The starting design was a 125-residue nanobody modelled against the Amphi-Trp domain-containing protein of Nibricoccus aquaticus.

Target sequence: MASNRTLLAALSEQLEPKGTFVLGGESIILLGQKKLKVGERYPITFEGAVYELEITAIETTRFSVRYKNEEITRPIVITKSGK

Starting nanobody: QVQLVESGGGSVQAGGSLRLSCAASGTFSRIVNFGWFRQAPGKEREGVAALFISPGLTYYADSVKGRFTVSLDNAKNTVYLQMNSLKPEDTALYYCAAQVLLDTDEEYGPLTLYWGQGTQVTVSA

A model of the two together, with the target as the first chain:
Amino acid sequence: MASNRTLLAALSEQLEPKGTFVLGGESIILLGQKKLKVGERYPITFEGAVYELEITAIETTRFSVRYKNEEITRPIVITKSGK
Amino acid sequence: QVQLVESGGGSVQAGGSLRLSCAASGTFSRIVNFGWFRQAPGKEREGVAALFISPGLTYYADSVKGRFTVSLDNAKNTVYLQMNSLKPEDTALYYCAAQVLLDTDEEYGPLTLYWGQGTQVTVSA
Repeated sequence: MASNRTLLAALSEQLEPKGTFVLGGESIILLGQKKLKVGERYPITFEGAVYELEITAIETTRFSVRYKNEEITRPIVITKSGK
Repeated sequence: QVQLVESGGGSVQAGGSLRLSCAASGTFSRIVNFGWFRQAPGKEREGVAALFISPGLTYYADSVKGRFTVSLDNAKNTVYLQMNSLKPEDTALYYCAAQVLLDTDEEYGPLTLYWGQGTQVTVSA
């Protein structure tokens, strides 16, 4: 339980949200180079292992992801450098 | 603050074309993305097209894909929506929106969403 919650927090920090839009009645988030809808999964490599995070919510200034039975909501924060 | 001003709306017959413009002005660090939205009478506002400036990706609602094209003049902070093969179903008030990184002292900043006042597009059968 605590390990999945802790892992999800670390994984979610590695995400690179580039923005969100609502298109045709669907919400879209751009994570790095990938366009994702609610319900789609984003594979992420962390410390040599691959995990899949499910997108559970997309809003204008925040989004939510799930790993197993844990869920976290992250703000969409863009660096001045643009990464 | 940021202002978005749309222009280029009007009336055309089905099959016609229009080009909408949206000029952004004001104080900000940078604009992160632009979106075009529309609202028909009695319906909720819906997204039509998006442009993520870095890495320069565009997205379209299925109902307009292949007919509408979004483009950017980054030097003028102006986004365009080229609308071809227009249908009566495209009749709506069209809004420009932008997610903007406001100028702050921090390495990170929150994105703030700004909307234009809209420009009317009417397509007659």

Both chains were numbered sequentially, without an antibody numbering scheme. The binder's framework F37 and CDR2 residues A50 and F52 lay against F21 on a target strand, while CDR3 ran along the target's I76–K80 loop. All structures and binding effects were computed estimates that would need experimental confirmation. Each step mutated the template, the best design up to that point.

With L113R in CDR3, predicted affinity increased relative to the starting template. Leucine had only grazed target T60, whereas arginine hydrogen-bonded to the backbone of target T20, probably because its long side chain brought a donor within reach. The mutation was kept.

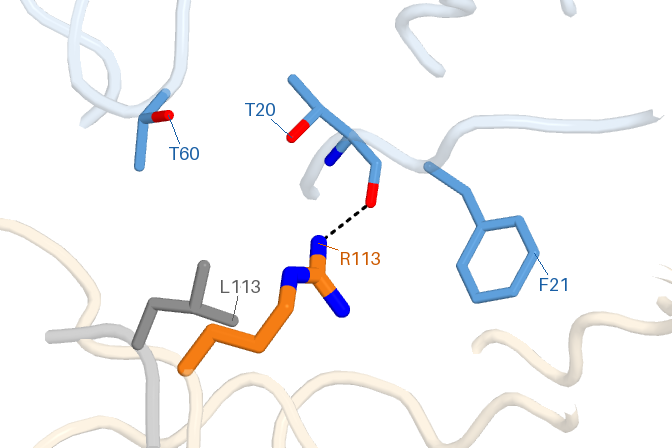
L113R near target T20, F21 and T60, with the old side chain gray, the new one orange and target residues blue. Dashes in these pictures mark polar contacts in a single prediction; the text goes by what most predictions agree on, which may be fewer bonds.

Compared with the template, the binder carrying A50V in CDR2 showed a large gain in predicted affinity. Both residues contacted target F21, but valine's extra methyl groups plausibly filled the space beside the ring better. Binder F52 exchanged its contact with F21 for one with target I28, and R113 added a hydrogen bond to T20. This variant became the template.

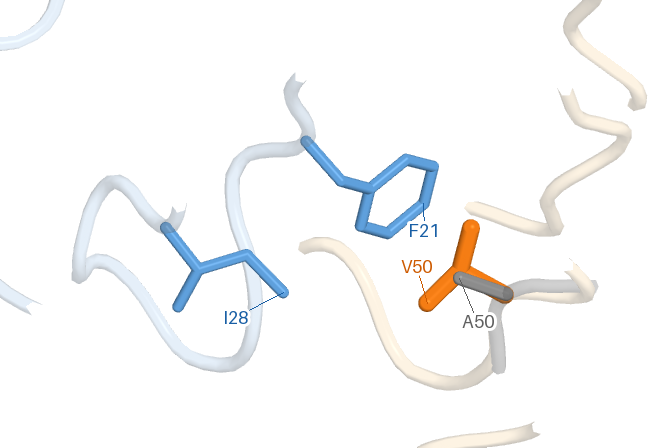
A50V with target F21 and I28.

Following P55F in CDR2, the target was expected to be bound less well. Proline had rested against target L30 and Q33; phenylalanine kept only Q33. Although other contacts formed, losing proline's rigidity may have unsettled the loop. The mutation was dropped.

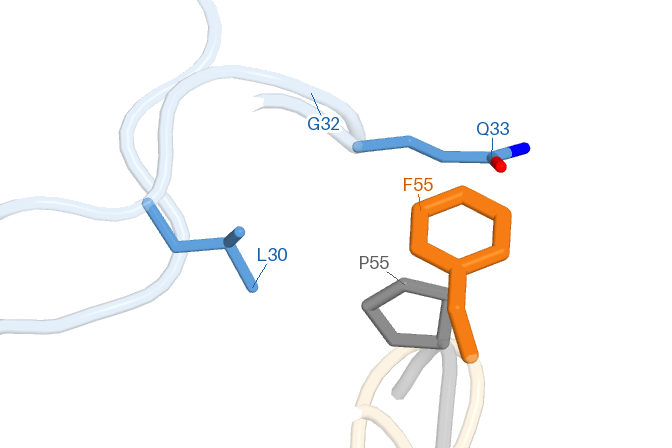
P55F with target L30, G32 and Q33.

After Y59R/E106L, the binder was predicted to hold the target far more loosely. In CDR2, tyrosine had lain against target K35, whereas arginine only brushed it and L23. In CDR3, leucine preserved the backbone hydrogen bond to target K80. Adding positive charge near one lysine and removing negative charge near another could both have been costly, but the effects were not separated. Neither mutation was kept.

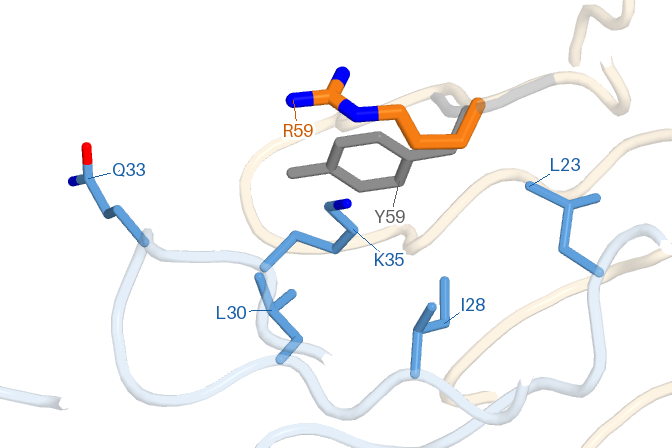
Y59R with target L23, I28, L30, Q33 and K35.

The CDR3 variant T104S was judged equivalent to the template in predicted binding. Both residues bonded to target K80 through their backbone, suggesting that threonine's methyl group mattered little. The template was unchanged.

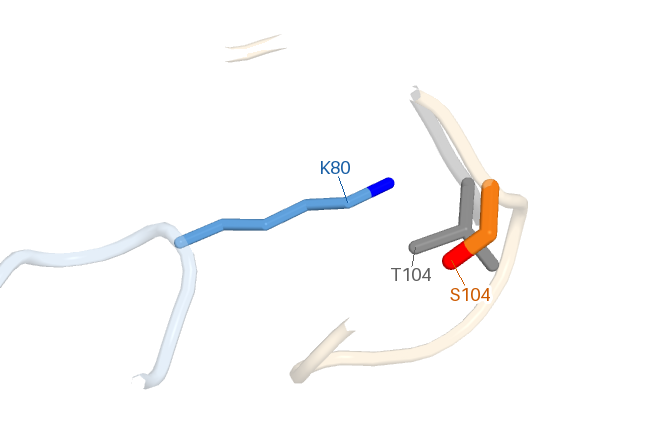
T104S with target K80.

When E107D, also in CDR3, was set against the template, its computed binding was indistinguishable. The shorter side chain retained the charge, and the main-chain hydrogen bond with target K80 persisted. Glutamate was retained.

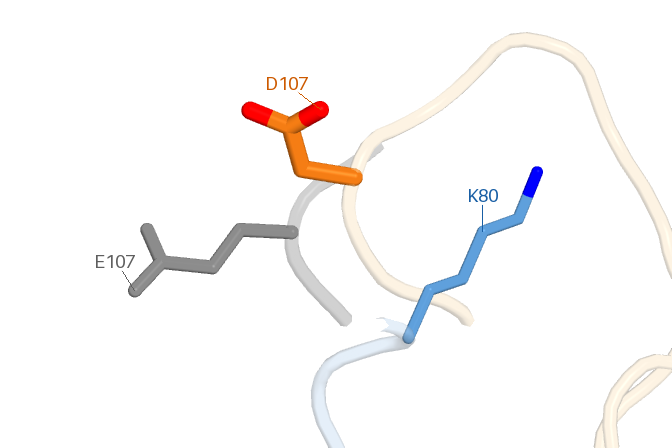
E107D with target K80.

With R113K, predicted affinity decreased. Lysine made no stable target contact in place of arginine's hydrogen bonding to T20, and binder Q99 also lost a bond to that residue. Positive charge alone thus seemed insufficient without the reach and multiple donors of the guanidinium group. Arginine stayed.

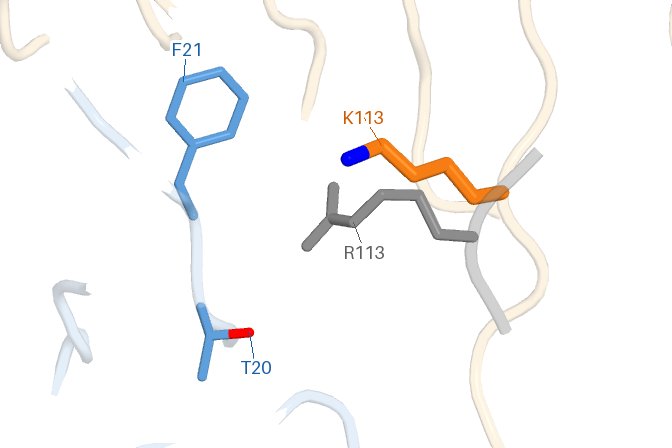
R113K with target T20 and F21.

The binder carrying F52E showed a large loss of predicted affinity. This CDR2 phenylalanine had spanned target G19, T20, I28 and L30, of which glutamate reached only L30, and binder F37 lost contact with target F21. A carboxylate was probably a poor substitute for a broad ring on this largely nonpolar patch. The variant was discarded.

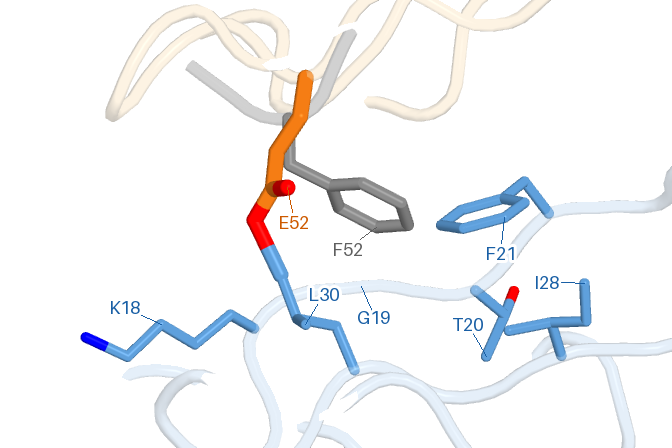
F52E with target K18, G19, T20, F21, I28 and L30.

Following Y108D/R113L in CDR3, binding was expected to be weaker. Aspartate kept tyrosine's contacts with target V77 and T79, but leucine had no lasting contact, and the hydrogen bonds from binder positions 33, 99 and 113 to target T20 disappeared. This agreed with the earlier results at position 113, although a cost from Y108D could not be excluded. Neither mutation was adopted.

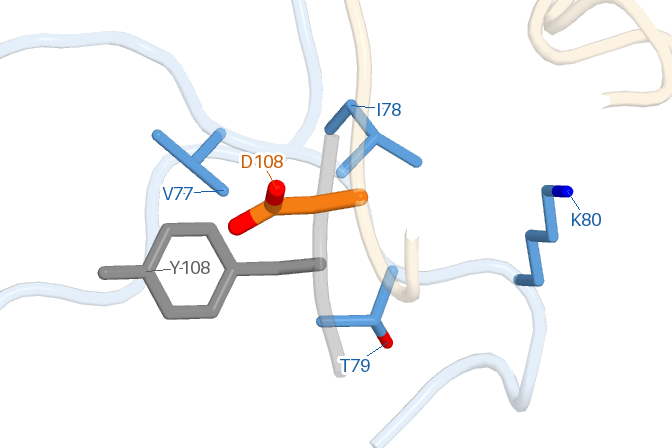
Y108D with target V77, I78, T79 and K80.

After N33L in CDR1, the binder was predicted to hold on about as tightly as the template. Asparagine's hydrogen bond to the target T20 backbone gave way to leucine's contact with F21, and binder Q99 lost its bonds to T20. New nonpolar contacts, including those of CDR2 with target L23, I28 and L30, may have compensated. Asparagine was kept.

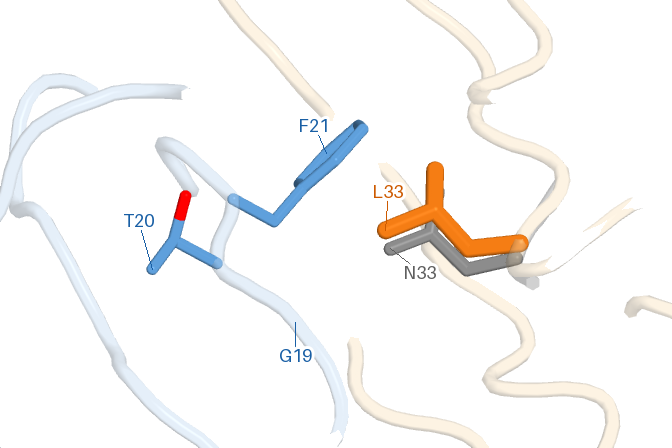
N33L with target G19, T20 and F21.

The CDR3 variant L101V/P110K was judged better than the template in predicted binding. Valine maintained leucine's contact with target I78, and lysine lightly touched target I76 and V77, where proline had made no consistent contact. Hydrogen bonds from binder R30 to target T79, and from binder T104 and E107 to target K80, were lost. The contacts did not explain the gain, and neither mutation could be credited alone. Both entered the template.

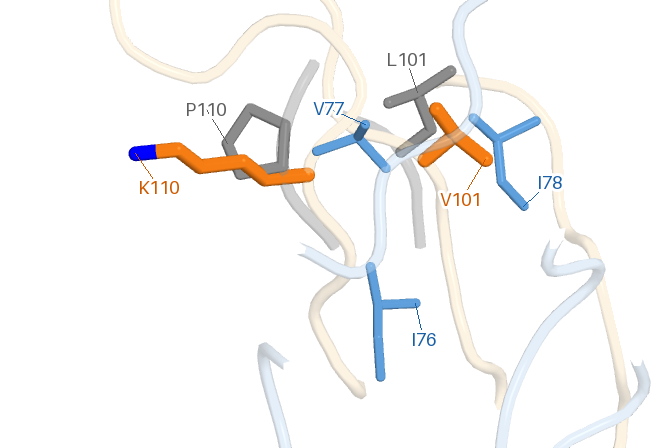
L101V/P110K with target I76, V77 and I78.

Set against this template, Q99H in CDR3 proved inferior in computed binding. Glutamine had hydrogen-bonded to target T20, whereas histidine only skimmed T20 and T60, and binder Y108 and G109 lost contacts with target T79 and I78. The stiffer ring may have fitted less well than the flexible amide. Glutamine remained.

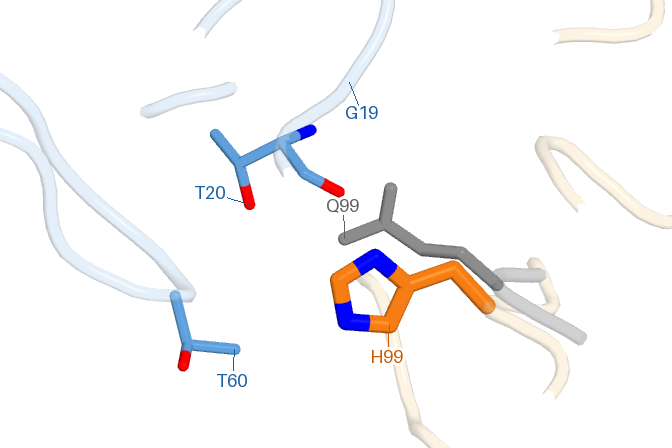
Q99H with target G19, T20 and T60.

With Y108R, predicted affinity matched that of the template. Tyrosine's contact with target T79 was replaced by a glancing one with V77, suggesting that the ring contributed little. The mutation was not carried forward.

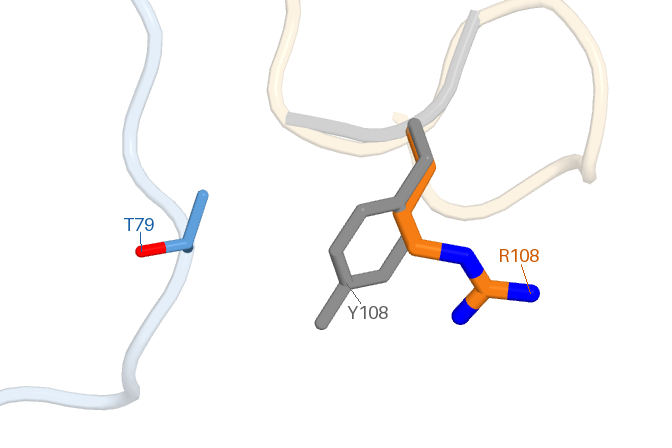
Y108R with target T79.

The binder carrying G35I in CDR1 showed a steep loss of predicted affinity. Isoleucine pressed against target F21, which glycine had scarcely reached, but binder F37 lost that contact and F52 shifted from target T20 and I28 to F21. The added bulk probably crowded an already well-filled site. Glycine was retained.

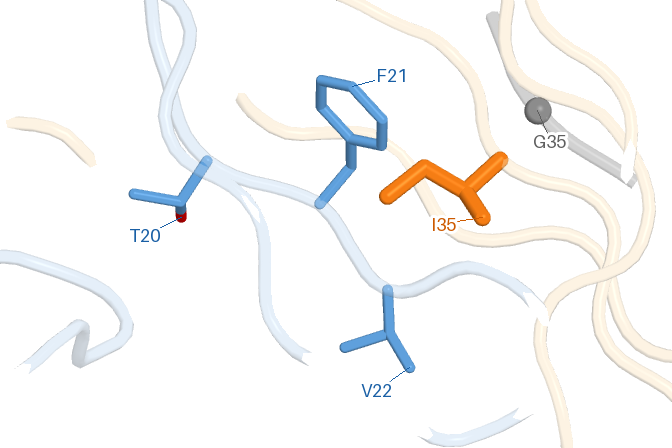
G35I with target T20, F21 and V22.

Following V101Y, the target was expected to be bound as well as by the template. Tyrosine contacted target I78 as valine had, while binder Y108 shifted from target T79 to K80 and L111 lost target I76. The position appeared to tolerate a larger side chain without benefiting from it. Valine stayed.

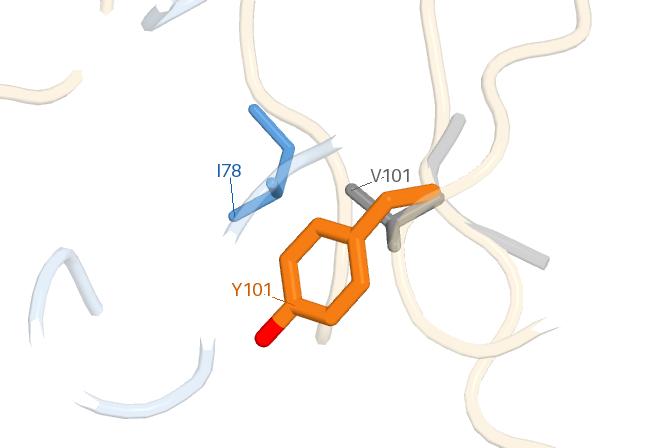
V101Y with target I78.

After the reversion V50A, the binder was predicted to hold the target more loosely. Alanine still contacted target F21, but binder F52 returned to that ring and L57 lost target Q33. This supported the inference that valine filled the site better, and the reversion was rejected.

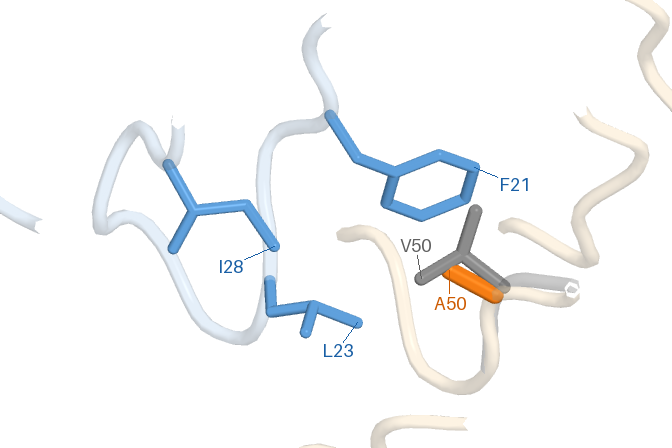
V50A with target F21, L23 and I28.

The best design overall carried A50V/L101V/P110K/L113R. It was predicted to bind far better than the starting nanobody, with a confidently modelled interface.

Final nanobody: QVQLVESGGGSVQAGGSLRLSCAASGTFSRIVNFGWFRQAPGKEREGVAVLFISPGLTYYADSVKGRFTVSLDNAKNTVYLQMNSLKPEDTALYYCAAQVVLDTDEEYGKLTRYWGQGTQVTVSA

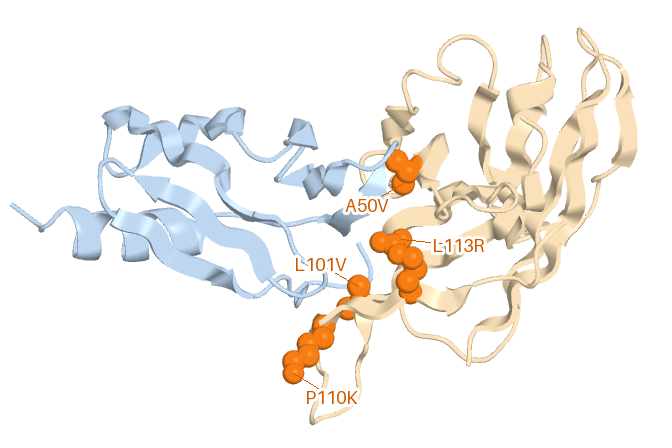
The final complex, with the target pale blue, the binder pale orange and side chains differing from the start as orange spheres.

Taken together, the predictions favored a close nonpolar fit around target F21, I28 and L30: valine at binder position 50, phenylalanine at 52 and glycine at 35, leaving room for F37. Proline was preferred to phenylalanine at 55. At target T20, they favored flexible hydrogen-bonding side chains, arginine at binder position 113 and glutamine at 99, while position 33 accepted either asparagine or leucine.

Along the target's I76–K80 loop, the best design placed nonpolar side chains from binder V32, V101 and L111 against I78 and paired backbones through G109. V101 and K110 were favored as a pair, and positions 101, 104, 107 and 108 tolerated the single substitutions tried. The predictions argued against bulk at 35, a negative charge at 52, alanine at 50, histidine at 99, lysine or leucine at 113, and the Y59R/E106L combination.